Researcher: The target is the ribosome-associated translation inhibitor RaiA, from Spirochaetia.

Target sequence: MNIEIRGVHHEVGEKEKDLINKKLGRLSFAEDGIVDLHFIIMKEKSGFKVESTVHFRWGHQFFLHADDHDVTKAIDLLFDKLEVAITKEKEKIKEHKGGVSPDKV

Starting binder sequence: DEELSASAALVLGFYLVSLAERVKKEGLTKEEVRSNPSFRFADPSIRQVRANFEKLPEEHRREFEAAIEFLEELQNQ

A model of the two together, with the target as the first chain:
């Protein structure tokens, strides 16, 4: 799994990188299915917007975002959304709705 | 011709920049890009960014255009 963290109008500090890396553990159930996970931390006038794109090994992609005045809370909210969305995506693959072999994936 | 928020267009723009940077860093060939699952989203993402280009902050447009042109050249369009 390839991880990228980028700041926009904001220098991403070591503490923010450490926080994201710690929260990656919440996605460990899907680590084998994720090819790229890209994060943007964007400073705005009165808070932060954090955004993510997720690319799956089977070719699906989505993006999510979360906002908060506190960057730590924005990252936490984003991971709540990521966990839900990634869980749903893995359930689709297990259900073989995309024409994948019913016994394998 | 898909409508995106300015925020979504921005994240897709930076995603395309990251793809272009990865190609350069890893020295990927046209064939490697065409066969690589990570790059199958480049074309739809390019279309979405272009359709929403006026929503992007002016300070990022040049960088996004350069990434798009680079990726399109690789795909031999």
């Amino acid at each position: 799994m390839n991880i990228e963290i980028r700041g926009v109008h904001h220098e991403v500090g070591e503490k923010e990188k450490d926080l994201i890396n710690k929260k990656l553990g919440r996605l460990s159930f899907a680590e084998d299915g994720i090819v790229d996970l890209h994060f943007i931390i964007m400073k705005e006038k009165s808070g932060f917007k954090v955004e993510s794109t997720v690319h799956f090994r089977w070719g699906h992609q989505f993006f999510l975002h979360a906002d908060d005045h506190d960057v730590t809370k924005a990252i936490d909210l984003l991971f709540d959304k990521l966990e839900v969305a990634i869980t749903k995506e893995k359930e689709k693959i297990k259900e073989h709705k995309g024409g994948v072999s019913p016994d394998k994936v | 011709d898909e409508e995106l928020s300015a925020s979504a267009a921005l994240v897709l723009g930076f995603y395309l920049v990251s793809l272009a940077e990865r190609v350069k860093k890893e020295g990927l060939t046209k064939e490697e890009v065409r066969s690589n699952p990570s790059f199958r989203f480049a074309d739809p993402s390019i279309r979405q960014v272009r359709a929403n280009f006026e929503k992007l902050p002016e300070e990022h447009r040049r960088e996004f255009e350069a990434a798009i042109e680079f990726l399109e050249e690789l795909q031999n369009q």

Modeller: Every structure and outcome here is a computed prediction, with no binding measurement behind it.

Researcher: Does changing the binder's Phe41 to Val sacrifice binding strength?

Modeller: No, predicted strength is about the same. In the binder's third helix, Phe41 rests against the target's His55 and Gly59. Valine reaches only His55, so a smaller nonpolar group seems adequate here. The starting design remains the running best.

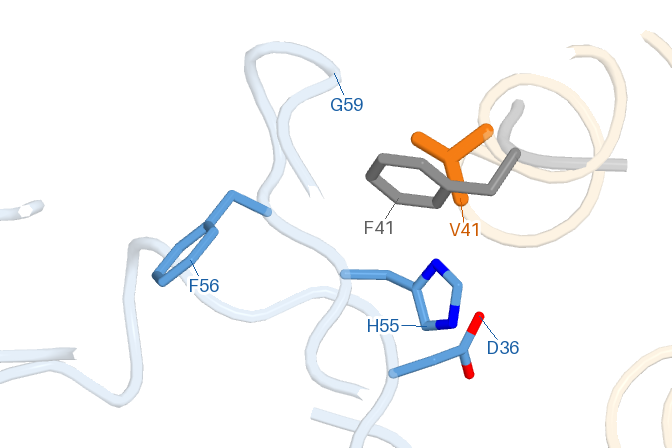
Phe41 to Val, with the old binder laid onto the new pose, the old side chain gray, the new one orange, and the target's Asp36, His55, Phe56 and Gly59 blue. In every panel, a dashed line is a polar contact in that particular model; a bond that most other predictions lack is treated as absent in the text.

Researcher: How does Ser7 to Met change binding to the target?

Modeller: It boosts predicted binding. Ser7, in the binder's first helix, hydrogen-bonds to the target's Glu51. Methionine gives that up and lies against the target's Lys49, Phe63 and His65, while the binder's Leu12 gains contact with the target's Thr53. The added packing may outweigh the lost bond in this setting. This variant becomes the running best.

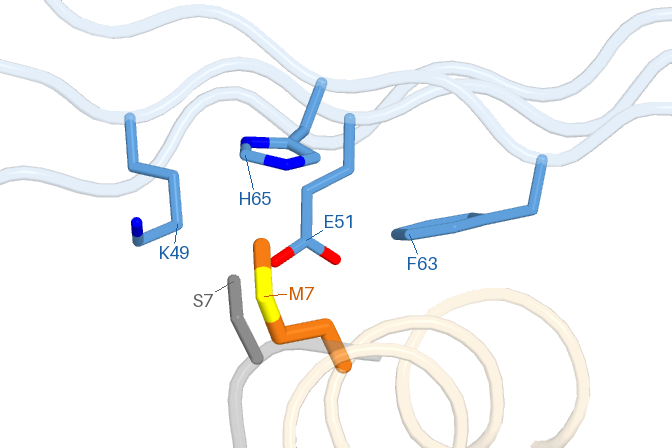
Ser7 to Met, with the target's Lys49, Glu51, Phe63 and His65.

Researcher: Could Ser45 to Thr weaken the interaction?

Modeller: Yes, it likely does. Ser45, in the third helix, has no lasting contact with the target, and threonine only grazes the target's His55. The binder's Met7 and Leu12 shift partners, and its Arg40 loses a hydrogen bond to the backbone of the target's Arg57. The extra methyl group may nudge the binder out of position. Ser45 stays.

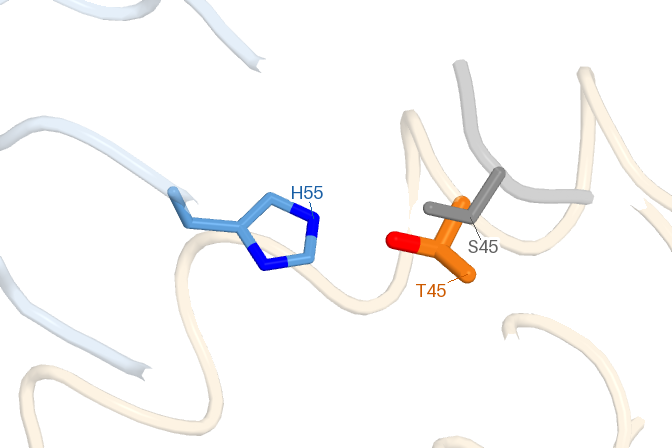
Ser45 to Thr, with the target's His55.

Researcher: Is the Arg40 to His variant a gain, a loss or neutral for binding?

Modeller: A predicted loss. From the third helix, Arg40 donates that hydrogen bond to the backbone of Arg57, in a target loop. With histidine, the binder has no reliable placement, so its new contacts are unknown. The shorter side chain may be unable to span the gap. Arg40 is kept.

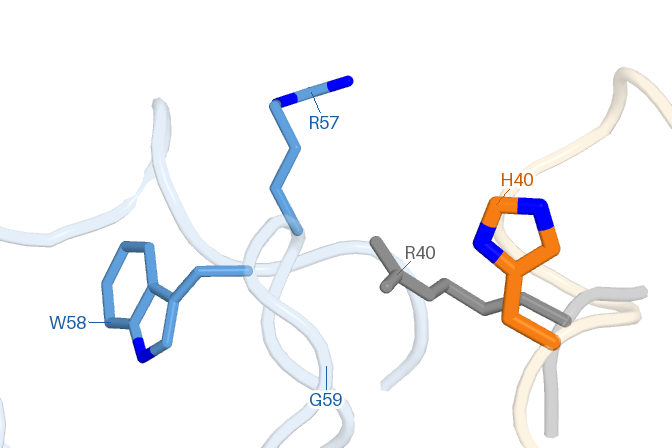
Arg40 to His, with the target's Arg57, Trp58 and Gly59.

Researcher: Does Phe14 to Leu cost binding strength?

Modeller: Yes, predicted strength falls sharply. Phe14, in the first helix, covers the target's Arg6, Val8 and Ile40, and the leucine variant has no dependable docking arrangement. A broad, flat ring probably spans these strand residues in a way that a smaller, branched side chain cannot. Phe14 stays.

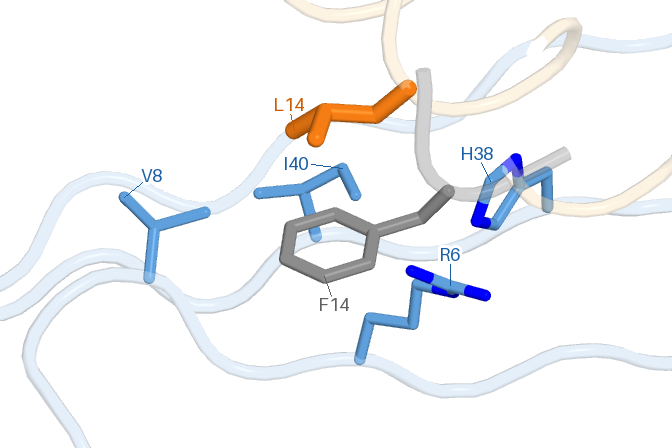
Phe14 to Leu, with the target's Arg6, Val8, His38 and Ile40.

Researcher: What does Arg40 to Asp do to binding?

Modeller: It severely erodes predicted binding, and the binder's position becomes uncertain. Aspartate is short and negatively charged, so it cannot replace arginine as a donor to the backbone of the target's Arg57. Together with histidine, it suggests that this position needs a donor with long reach. The running best is unchanged.

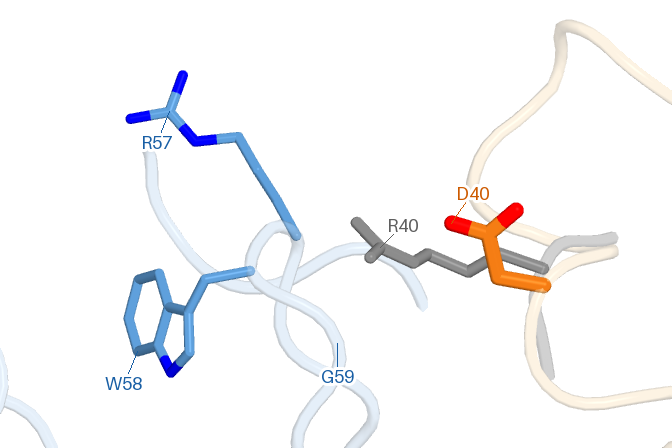
Arg40 to Asp, with the target's Arg57, Trp58 and Gly59.

Researcher: Could Ala8 to Val weaken the interaction?

Modeller: Yes, it is expected to. Ala8, in the first helix, sits against the target's Phe63, whereas no trustworthy arrangement emerges with valine. Valine branches right beside the backbone, which suits helices poorly and may crowd this contact. It is not carried forward.

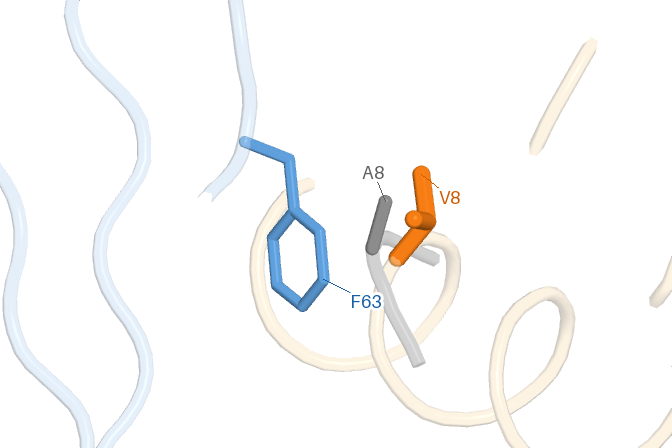
Ala8 to Val, with the target's Phe63.

Researcher: How would you label Phe41 to Asn: gain, loss or neutral?

Modeller: Loss, as modelled. The binder gives up the ring lying over the target's His55 and Gly59, and its placement becomes unclear. Valine is tolerated at a similar size, so asparagine's polarity is a likelier problem than its bulk. Phe41 stays.

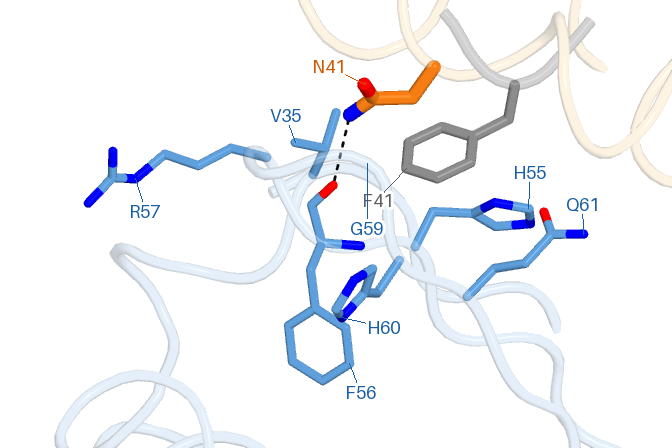
Phe41 to Asn, with target residues including His55, Phe56, Gly59 and Gln61.

Researcher: Does the binder's His60 to Tyr sacrifice binding strength?

Modeller: No, predicted strength improves. His60, in the fourth helix, only brushes the target's Val8, while tyrosine settles against it, perhaps because the larger ring covers that nonpolar side chain better. The binder's Phe14 lets go of Val8, and its Met7 leaves the target's His65 and gains Ile40, Met42 and Glu51. The running best now carries Met7 and Tyr60.

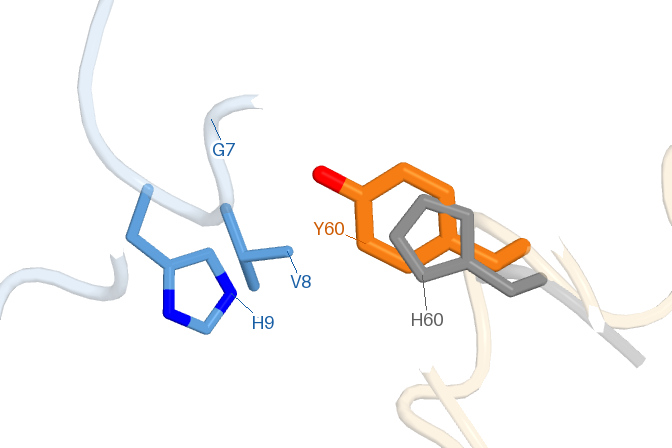
His60 to Tyr, with the target's Gly7, Val8 and His9.

Researcher: Briefly, how does Ala8 to Gly affect binding?

Modeller: It erodes computed binding. Without alanine's methyl group against the target's Phe63, the position only skims that ring and nearby Glu51. The salt bridge between the binder's Glu21 and the target's Arg6 also disappears. Glycine offers little to pack with and may loosen the first helix, so the substitution is dropped.

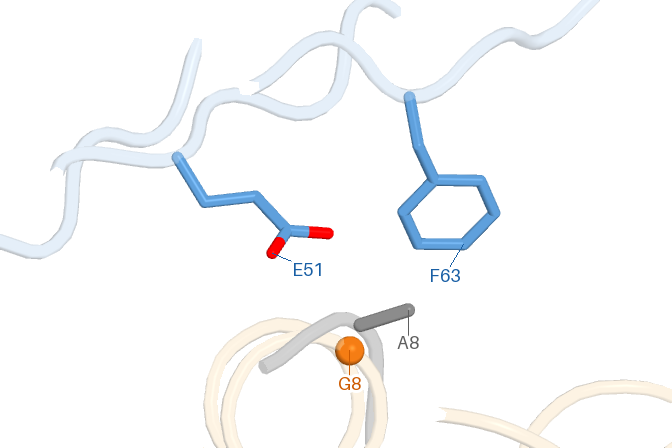
Ala8 to Gly, with the target's Glu51 and Phe63.

Researcher: Could Ala8 to Gln weaken the interaction?

Modeller: Unlikely; it should strengthen it. Glutamine keeps alanine's contact with the target's Phe63, and the binder's Ser38 gains a hydrogen bond to the target's Asn2. Unlike valine and glycine, glutamine is comfortable in a helix, and its unbranched stem may offer the ring more surface than alanine does. Gln8 joins Met7 and Tyr60 in the running best.

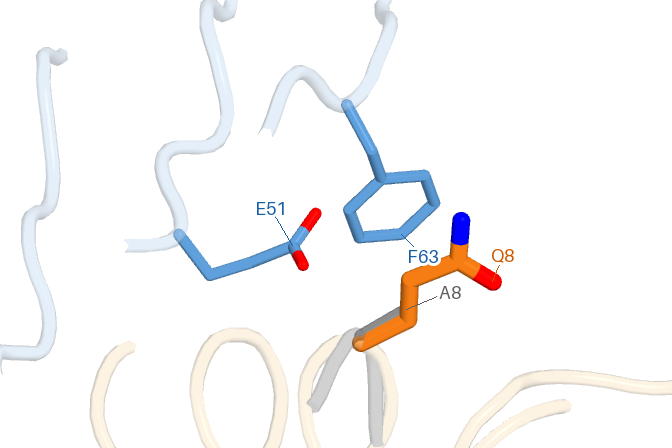
Ala8 to Gln, with the target's Glu51 and Phe63.

Researcher: Is Tyr15 to Phe a gain, a loss or neutral?

Modeller: The prediction is a loss. Tyr15, in the first helix, lies against the target's His38 and His55. Phenylalanine keeps both and adds the target's Asp36. Elsewhere, the binder's Leu10 takes over the target's Ile40 from Met7, while the binder's Leu4 and Val11 lose the target's Phe63 and Glu51, respectively. The hydroxyl may help seat the helix beside the polar histidines, although no hydrogen bond from it is evident. Tyr15 stays.

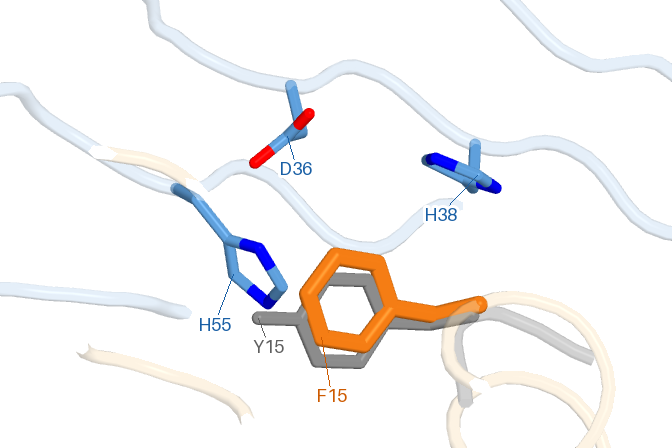
Tyr15 to Phe, with the target's Asp36, His38 and His55.

Researcher: Does Phe41 to Met give up binding strength?

Modeller: Yes, predicted strength declines. Methionine touches the same target residues that Phe41 now does: His55, Gly59 and Gln61. The binder's Pro37, Arg40 and Gln48 even gain contacts, although its Ser38 loses the bond to the target's Asn2. The contacts don't clearly explain the result; methionine may simply be too flexible compared with phenylalanine or valine. Phe41 is retained.

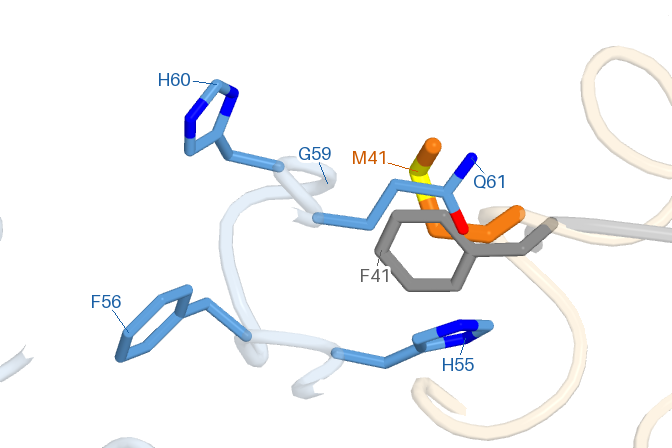
Phe41 to Met, with the target's His55, Phe56, Gly59, His60 and Gln61.

Researcher: What does Tyr15 to Trp do to binding?

Modeller: It greatly erodes predicted binding. Tryptophan keeps tyrosine's contacts with the target's His38 and His55 and adds Asp36. However, the binder's Leu4 parts from the target's Phe63, and its Met7 from the target's Ile40 and Met42. As with phenylalanine, a change of ring seems to unseat the start of the helix, and extra bulk may make it worse. Tyr15 remains.

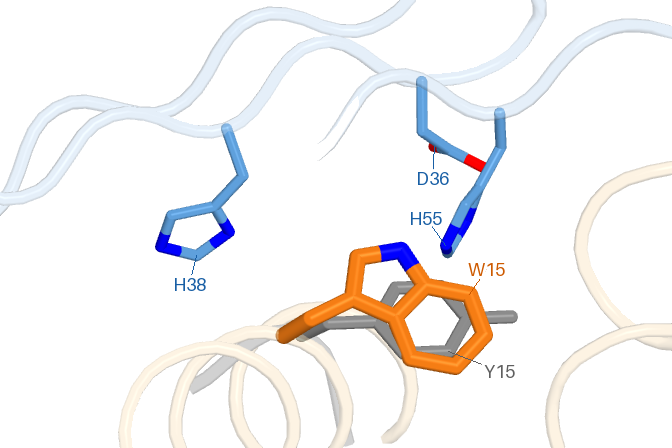
Tyr15 to Trp, with the target's Asp36, His38 and His55.

Researcher: Could Leu4 to Ala weaken the interaction?

Modeller: Yes, it likely weakens it a great deal. From a loop before the first helix, Leu4 reaches the target's Phe63, while alanine makes no stable contact. The binder's Val11 also loses the target's Glu51, and its Ser38 loses the bond to the target's Asn2. Leucine probably anchors this end of the binder, and it stays.

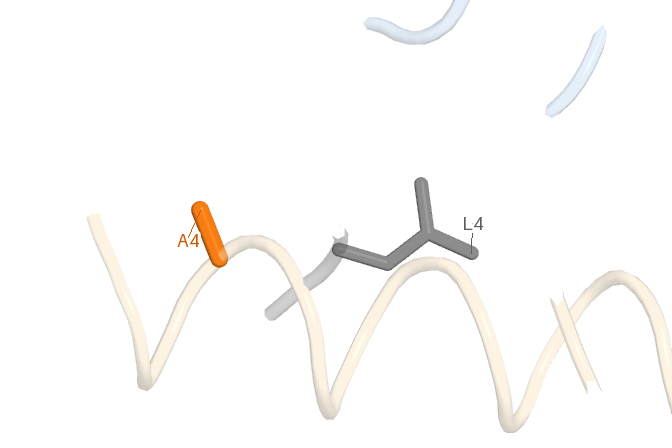
Leu4 to Ala, with the old binder laid onto the new pose and no target residue near enough to be drawn.

Researcher: Would you call Met7 to Ser a gain, a loss or neutral?

Modeller: A predicted gain. Met7 now touches the target's Ile40, Met42, Lys49 and Glu51. Serine keeps the latter pair and restores the hydrogen bond to Glu51, while the binder's Leu10 and Val11 gain the target's Ile40 and Phe39, respectively. The opposite substitution helps in the starting design, so the preference appears to depend on context. With Gln8 and Tyr60 present, a small side chain may let the helix sit more snugly. This variant becomes the running best.

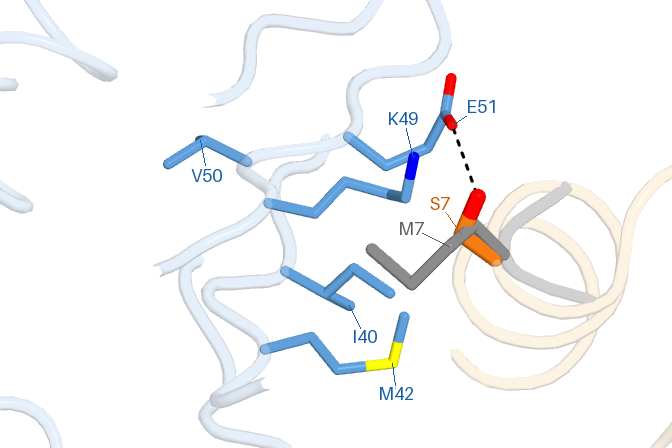
Met7 to Ser, with the target's Ile40, Met42, Lys49, Val50 and Glu51.

Researcher: Which design is best overall?

Modeller: That one, which differs from the start only by Ala8 to Gln and His60 to Tyr. It is predicted to bind far better than the start, with a confidently modelled interface.

Final binder sequence: DEELSASQALVLGFYLVSLAERVKKEGLTKEEVRSNPSFRFADPSIRQVRANFEKLPEEYRREFEAAIEFLEELQNQ

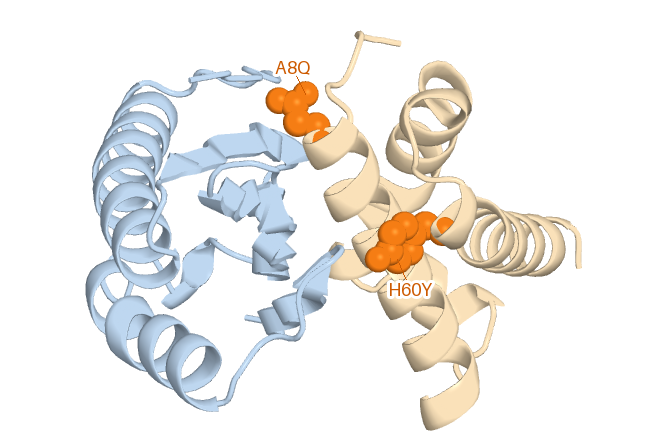
The whole final complex, with the target pale blue, the binder pale orange, and the side chains that differ from the start as orange spheres.

Researcher: What does this target want from a binder?

Modeller: The predictions favor a helix laid across the target's strands. On the binder, they favor a sizeable nonpolar Leu4 and a helix-friendly Gln8 against the target's Phe63, an aromatic Phe14 over its Arg6 and Ile40, and Tyr15 specifically beside its His38 and His55. The binder's Val11, never varied, sits in the middle of this surface.

Farther along the binder, they favor the long donor Arg40 for the backbone of the target's Arg57, phenylalanine or perhaps valine at 41 against its His55, and Tyr60 against its Val8. With Gln8 and Tyr60 in place, the binder's Ser7 is preferred, bonding to the target's Glu51. Untested polar links join the binder's Ser18 and Glu21 to the target's Arg6, Ser38 to its Asn2 and Asp36, and Glu59 to its His9.

The predictions disfavor shrinking the binder's Leu4 or Phe14, swapping its Tyr15 for another aromatic ring, or shortening its Arg40. They also argue against valine or glycine at binder position 8, asparagine or methionine at 41, and threonine at 45.